A binder at this site on a bacterial catechol 2,3-dioxygenase-like lactoylglutathione lyase family enzyme faces a mixed surface. The strands present tryptophans and aliphatic side chains among serine and threonine hydroxyls, and the flanking loops add phenylalanine, methionine, proline and glycine. The chemical problem is to cover the nonpolar groups without leaving their polar neighbours short of hydrogen-bond partners.

Target sequence: MALQMCHVMPFLATTQPEKARAFYCDVLGMRLEEDSPFALVVKAANASVRIQKVQAFTPSPFTALGWHVDDIETAARQLQSKGVTFEHFEGMNQNDLGIWASPGGAQVCWFKDPDGNLLSLTQFA

Starting minibinder, 63 residues: RSLIQQAEELRRQAKASNSPRERRRLLAQAEGVVAKAAKDPKLAPQQQAFGFILDEVRRLVAQ

Folding the sequences together gives this model.
Amino acid sequence: MALQMCHVMPFLATTQPEKARAFYCDVLGMRLEEDSPFALVVKAANASVRIQKVQAFTPSPFTALGWHVDDIETAARQLQSKGVTFEHFEGMNQNDLGIWASPGGAQVCWFKDPDGNLLSLTQFA
Amino acid sequence: RSLIQQAEELRRQAKASNSPRERRRLLAQAEGVVAKAAKDPKLAPQQQAFGFILDEVRRLVAQ
């Protein structure tokens, strides 16, 4: 059986389960599938994300999870209205919502969850 | 000037050039910039952007 036929399940970590639950469910609108002593499981359209409850960790400095969106400006405005602050990187030409337009036409913005995991939205050209 | 700005400048020059030889030279330089950026942990958040810029230079060379 080839893994290409299987659903992928991304793993993240949190030291702040209650804040993570509120962020992924209330701010990002993902559906809560499980809240156990060991993990939160939240679902988007095409994947379940397992957020493990840990005592300590250091988030990776690169994007841990991203969403492909049809309208990044609308999505970013909606997240901003719910309190999301977008990341701005030195030397990059980003608008007020933190959206960077690539030369090929893709658009990207970045933000962090409560634990500092780096997330992104991408609208492809 | 930052590495991301250097990569974008090389992309801009490649887009403006009509010379396949010059575009290939600019691509080699862009690959060097992106490789240097990949080794810098402070630039890990921007790796997606470096990827998009390099992909566009490669597309221009393939025309």

All structures and effects on binding described here are inferred by computation, not observed in experiments. Each round mutates the parent, meaning the best design up to that point.

## Round 1: E8D, A49L, F52I

E8D in helix 1, with A49L and F52I in helix 3, makes the design far less likely to bind, by the model. In the parent, Glu8 grazes target Pro103, Ala49 sits against target Met92 and Trp100, and Phe52 spans target Trp100, Ser102, Ala106, Val108 and Phe124. The mutant cannot be placed reliably on the target. Leucine may crowd the space that alanine occupies, but the three effects cannot be separated. The starting design remains the parent.

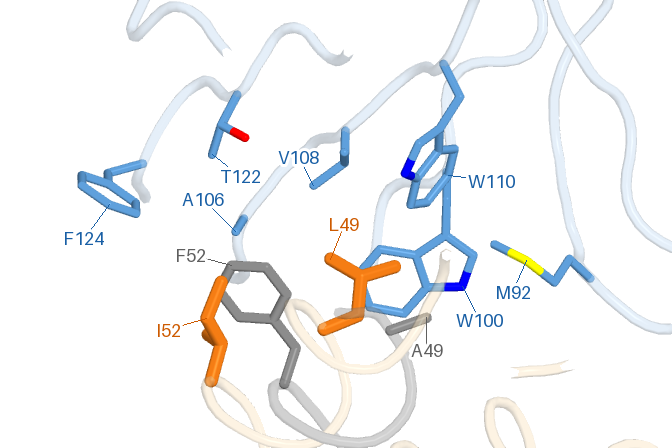
F52I and A49L near target Met92, Trp100 and Val108, with old side chains in gray, new ones in orange and target residues in blue. These views use one predicted model apiece and draw its polar contacts as dashes; some don't hold up in repeat predictions, and the text doesn't count them.

## Round 2: Q46M

With Q46M, in the loop before helix 3, the model rates the design more likely to bind. Methionine lies against target Phe89 and Met92, as glutamine did. A flexible thioether of similar length probably suits these nonpolar partners better than an amide, which is costly to withdraw from water. Q46M is carried forward.

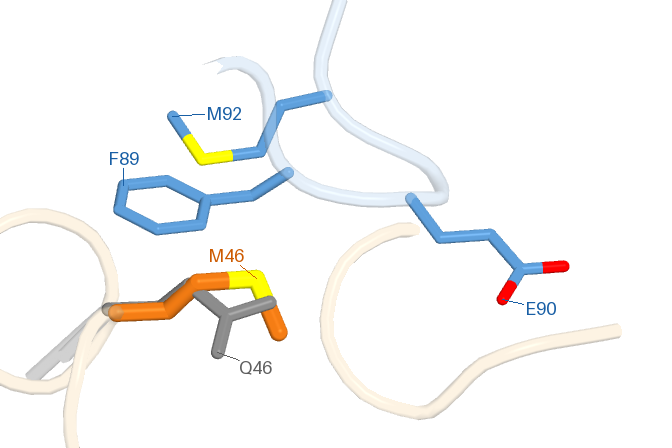
Q46M beside target Phe89, Glu90 and Met92.

## Round 3: P45F

P45F, in the same loop, leaves the design far less likely to bind, according to the model. The parent's Pro45 rests on target Phe89, whereas the mutant has no dependable bound arrangement. Proline is compact and restricts the backbone, so phenylalanine may loosen the loop or prove too large. The mutation is dropped.

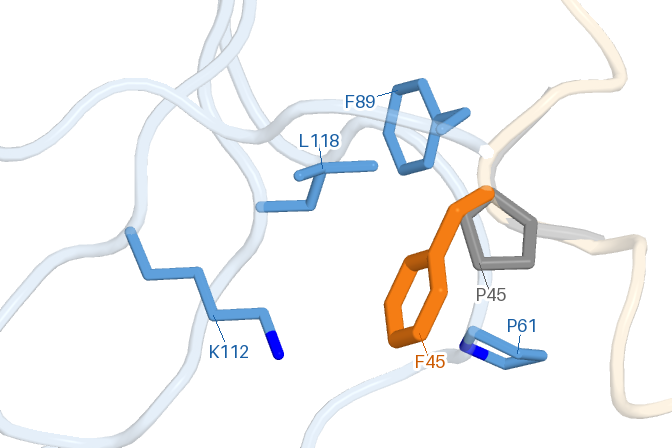
P45F with target Pro61, Phe89, Lys112 and Leu118.

## Round 4: I4M, A49T, F52V

Combining I4M in helix 1 with A49T and F52V gives a design that the model finds far less likely to bind. In the parent, Ile4 meets target Gly91 and Met92, Ala49 fits among target Met92, Trp100 and Trp110, and Phe52 covers the adjacent strand surface. The mutant complex is too uncertain to read. Threonine and valine both branch at the β-carbon and could weaken helix 3, although no mutation is tested alone. The parent is kept.

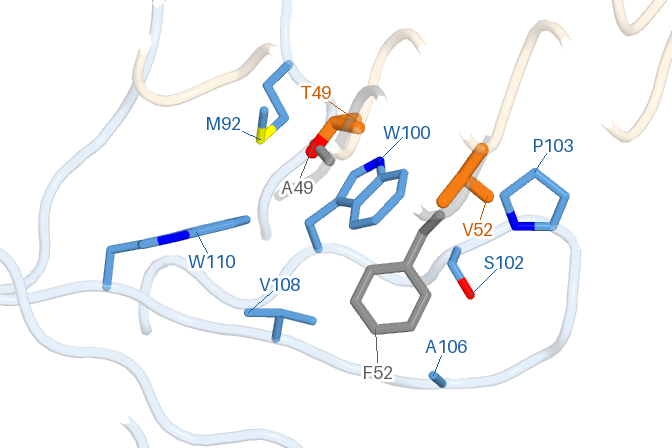
F52V and A49T among target Met92, Trp100, Val108 and Trp110.

## Round 5: I4Y

The I4Y mutant is less likely to bind, by the model. Tyrosine keeps isoleucine's contacts with target Gly91 and Met92 and adds a hydrogen bond to target Trp100. However, binder Gln5 leaves target Gly91, and binder Ala49 leaves target Met92. Accommodating the phenol and its polar hydroxyl may cost more than the new bond returns. Ile4 stays in the parent.

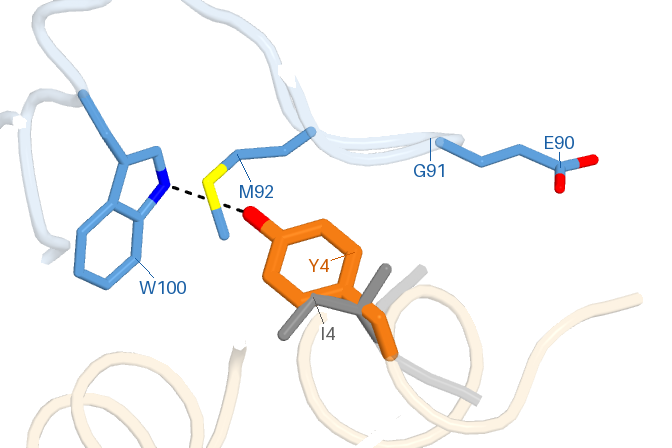
I4Y next to target Gly91, Met92 and Trp100.

## Round 6: K36E

After K36E in helix 2, the model considers the design about as likely to bind as its parent. Neither lysine nor glutamate touches the target consistently, which probably explains the indifference to charge reversal. Elsewhere, binder Ala44 gains a contact with target Phe62, to no evident benefit. The parent is unchanged.

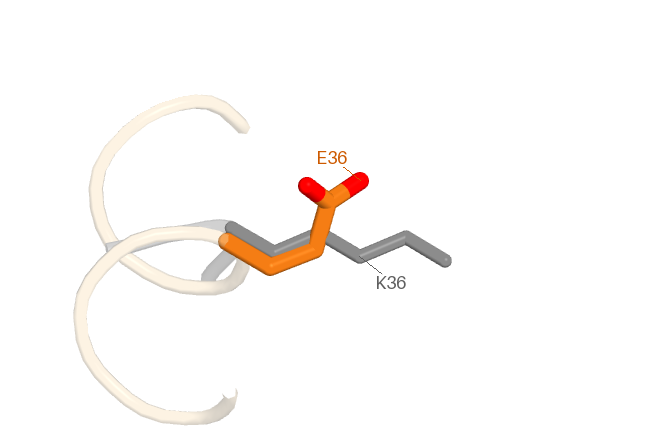
K36E, with no target residue near enough to be drawn.

## Round 7: A44W

A44W, in the loop before helix 3, makes the design neither more nor less likely to bind in the model. Tryptophan rests on target Pro61 as alanine did, and its large ring finds no further partner. Binder Pro45 gains contact with target Pro61. Binder Gln48 meets target Val108 but loses its packing on target Trp110 and its hydrogen bonds to Trp110 and Ser120. These changes may offset one another, and Ala44 is retained.

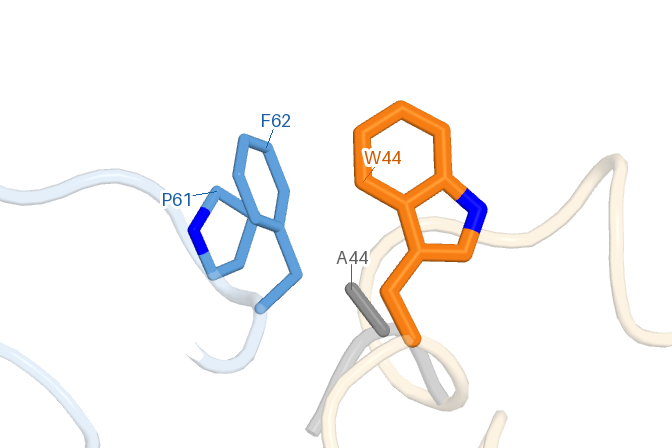
A44W alongside target Pro61 and Phe62.

## Round 8: I4F, R11Y, K36E

I4F and R11Y in helix 1, together with K36E, make the design far more likely to bind, by the model. Where Ile4 touched target Gly91 and Met92, Phe4 lies against Met92 and Trp100. Tyr11 takes over arginine's contact with target Pro103, and Glu36 has no steady partner. Binder Glu8 gains a hydrogen bond to target Trp100, and binder Ala44 and Gln47 reach target Phe62. Binder Ala49 and Phe52 lose target Met92 and Phe124, respectively.

Aromatic rings generally pair well with methionine, tryptophan and proline, and Phe4 supplies a ring without the hydroxyl of Tyr4. Because K36E alone is neutral, the helix 1 mutations are the probable source of the gain, though their shares are unknown. All three are carried forward.

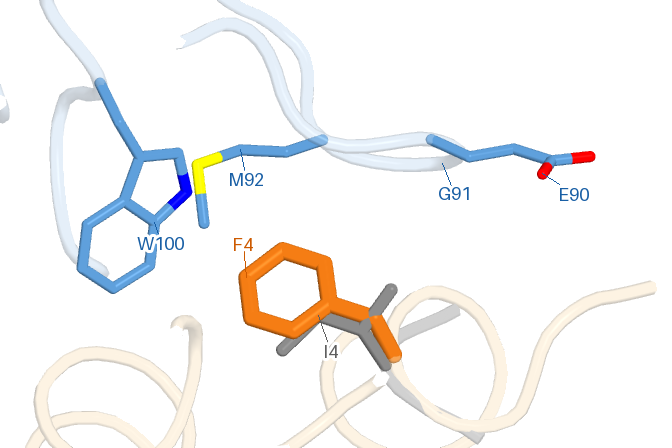
I4F beside target Gly91, Met92 and Trp100.

## Round 9: E8V, Q48W, F52Y

With E8V in helix 1 and Q48W and F52Y in helix 3, the design is predicted to be far less likely to bind. Val8 cannot make glutamate's hydrogen bond to target Trp100 and has no lasting contact. The parent's Gln48 hydrogen-bonds to target Thr63, Trp110, Ser120 and Thr122, whereas Trp48 only leans on target Trp100 and Val108. Tyr52 keeps target Trp100 and Ser102 but loses Ala106, Val108 and Thr122, and binder Ala49 parts from target Trp110. Lost polar pairing and poorer packing may both contribute. None of the mutations is kept.

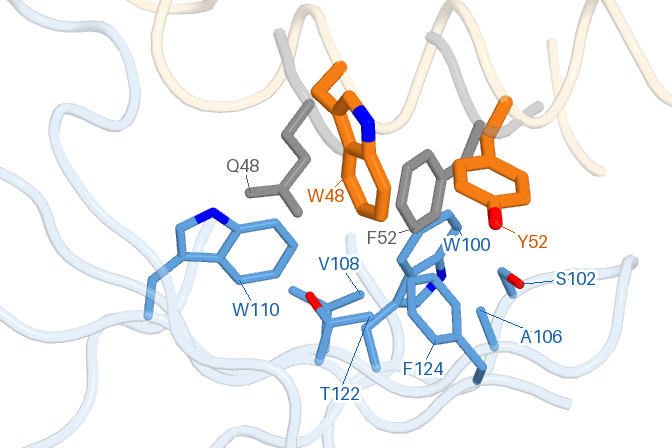
F52Y and Q48W with target Trp100, Val108, Trp110 and Thr122.

## Round 10: A49G

A49G yields a design about as likely to bind as the parent, by the model. Alanine's methyl group nestles against target Trp100 and Trp110, while glycine only skims them. The methyl therefore seems to add little, and this position may mainly need to let helix 3 approach closely. Ala49 stays.

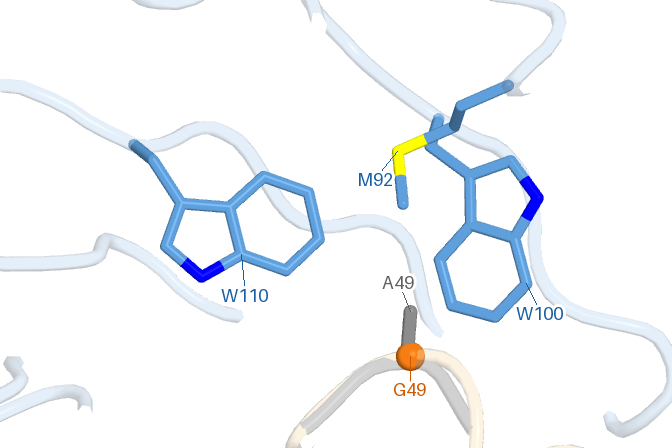
A49G near target Met92, Trp100 and Trp110.

## Round 11: M46F, A49Y, E56T

The loop mutation M46F, joined by A49Y and E56T in helix 3, renders the design far less likely to bind in the model's estimate. In the parent, Met46 contacts target Phe89 and Met92, Ala49 contacts both target tryptophans, and Glu56 lies along target Pro103 and Gly104. No trustworthy complex emerges for the mutant. Tyrosine in alanine's small space is a plausible cause, but the rigid Phe46 or the shorter Thr56 could also matter. The parent is retained.

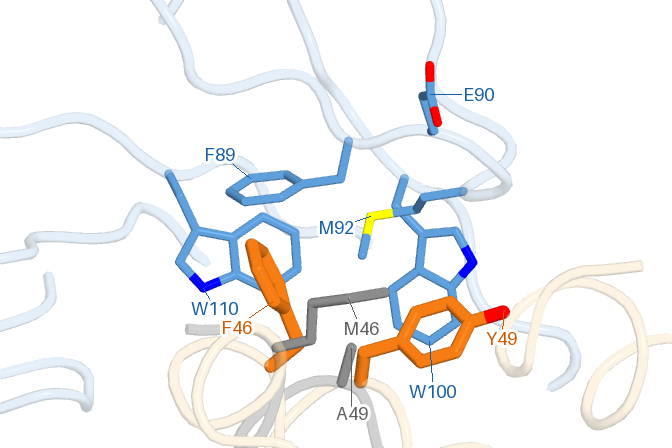
M46F and A49Y among target Phe89, Met92, Trp100 and Trp110.

## Round 12: Y11K, Q47M, F52Y

Given Y11K in helix 1 with Q47M and F52Y in helix 3, the model judges the design far less likely to bind. Lys11 still meets target Pro103, though without a flat ring, and Met47 loses glutamine's contact with target Phe62. Tyr52 keeps phenylalanine's partners except target Thr122. Binder Ala44 also leaves target Phe62, and the hydrogen bonds from binder Glu8 to target Trp100 and from binder Gln48 to target Ser120 disappear. The Tyr52 hydroxyl may fit poorly on this largely nonpolar patch, but both designs containing it carry other changes. The parent stands.

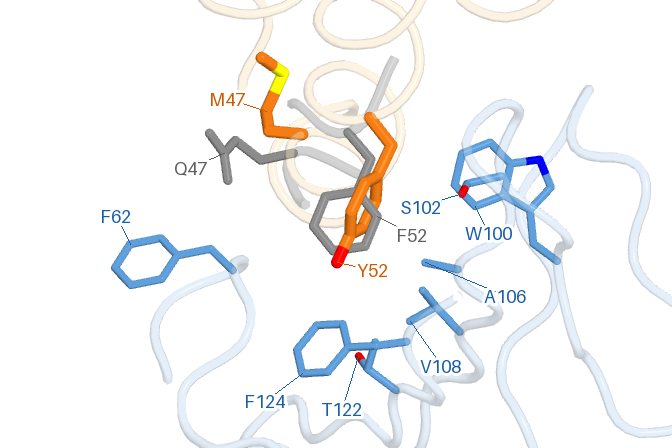
F52Y and Q47M with target Phe62, Trp100, Val108 and Thr122.

## Round 13: R21K

R21K in helix 2 leaves the modelled likelihood of binding essentially unchanged. The positive charge is conserved, and neither side chain has a persistent target contact, so there is presumably little for the interface to respond to. The mutation is not adopted.

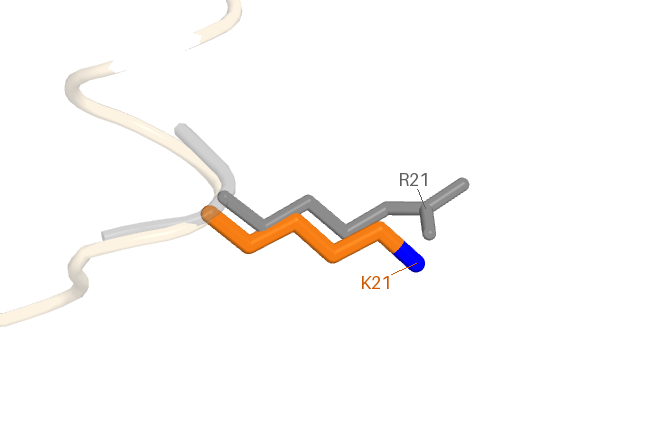
R21K, with no target residue close enough to appear.

## Round 14: F52I

F52I on its own makes the design more likely to bind, by the model. Phe52 touched target Trp100, Ser102, Ala106, Val108 and Thr122, while Ile52 touches only Trp100. Binder Glu8 now reaches target Pro103, binder Tyr11 reaches target Gly104, and binder Glu56 trades its contact with target Pro103 for a hydrogen bond to target Ser102. Binder Gln5 and Gln47 release target Gly91 and Phe62, respectively.

Isoleucine may let the helices settle better against the target loop around Pro103, which would explain a gain despite its narrower footprint. The result also suggests that the loss in round 1 involves the accompanying mutations or the earlier parent. F52I is carried forward.

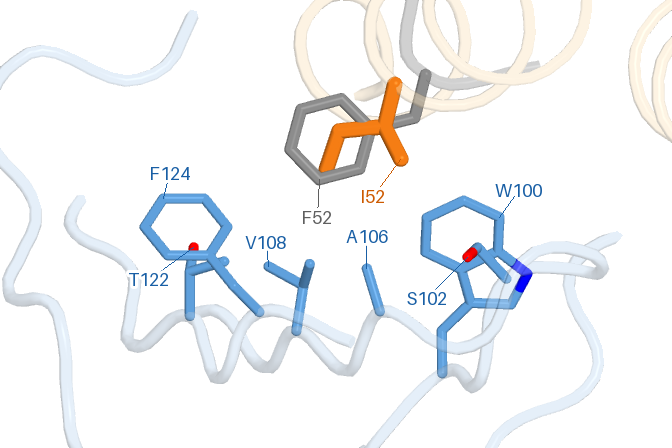
F52I beside target Trp100, Ser102, Ala106 and Val108.

## Round 15: A44G

The design carrying A44G is less likely to bind, according to the model. Alanine sits on target Pro61, whereas glycine only brushes Pro61 and Phe62. A new contact between binder Pro45 and target Leu118 does not compensate. Since tryptophan is tolerated here, the position seems to need at least a β-carbon, either for packing or to limit loop flexibility. Ala44 is kept.

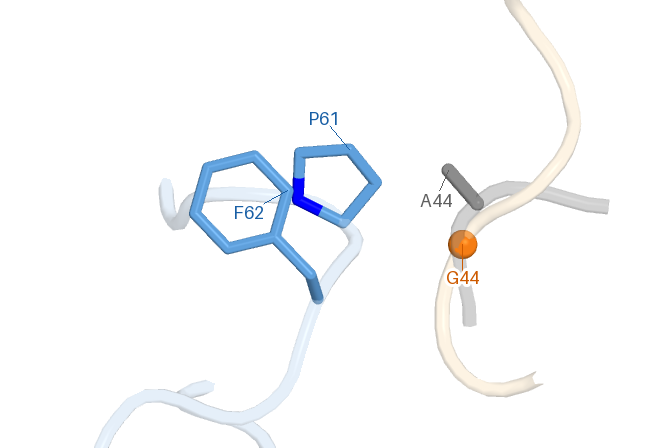
A44G next to target Pro61 and Phe62.

## Round 16: E8W, Q48S, I53V

E8W in helix 1, plus Q48S and I53V in helix 3, produces a design the model rates far less likely to bind. Trp8 spreads across target Trp100, Ala101, Ser102 and Pro103 but lacks glutamate's hydrogen bond. Ser48 scarcely reaches target Thr63 and Trp110 and makes none of glutamine's hydrogen bonds. Val53 preserves isoleucine's contacts with target Trp100 and Pro103. Binder Gln47 regains target Phe62, while binder Tyr11 loses target Gly104. The missing hydrogen bonds plausibly outweigh the added packing, although no mutation is isolated. All three are discarded.

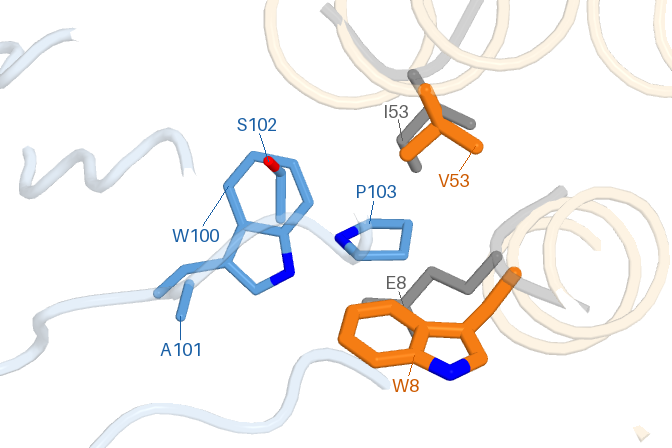
E8W and I53V along target Trp100, Ala101, Ser102 and Pro103.

## The resulting design and the site's preferences

The best design overall comes from round 14 and carries I4F, R11Y, K36E, Q46M and F52I. By the model, it is far more likely to bind than the starting design, and its interface is predicted with confidence.

Final sequence: RSLFQQAEELYRQAKASNSPRERRRLLAQAEGVVAEAAKDPKLAPMQQAFGIILDEVRRLVAQ

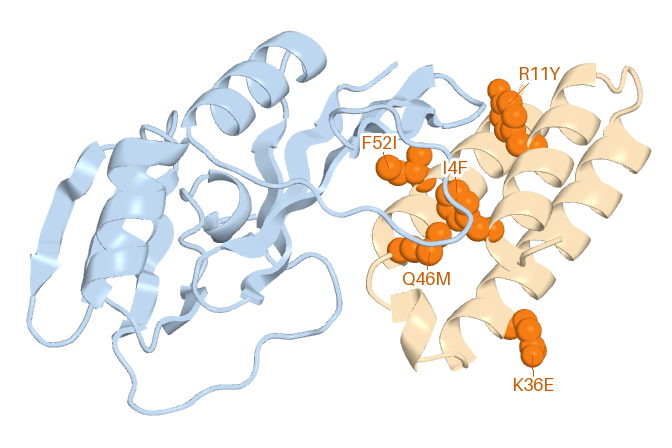
The whole final complex, with the target in pale blue, the binder in pale orange and side chains that differ from the start as orange spheres.

The predictions favor a binder that surrounds target Trp100 with nonpolar side chains: Phe4, Ala49, Ile52 and Ile53. Phe4 is favored jointly with Tyr11, which covers target Pro103 and Gly104, and isoleucine is preferred to phenylalanine at position 52 in that setting. In the binder loop, they favor Met46 against target Phe89 and Met92, proline at 45 and at least a methyl group at 44.

The favored polar groups are long enough to reach their partners. Binder Gln48 bonds to target Thr63, Trp110, Ser120 and Thr122, binder Glu8 to target Trp100, and binder Glu56 to target Ser102 and the Gly104 backbone. Their individual worth is uncertain, since each is replaced only in combination. The substitutions at binder positions 21 and 36 make little difference alone.

The predictions argue against tyrosine at binder position 4, glycine at 44 and phenylalanine at 45. More tentatively, on the evidence of combined mutations, they disfavor residues larger than alanine at 49, tyrosine or valine at 52, and giving up the hydrogen bonds at 8 and 48 for extra nonpolar contact.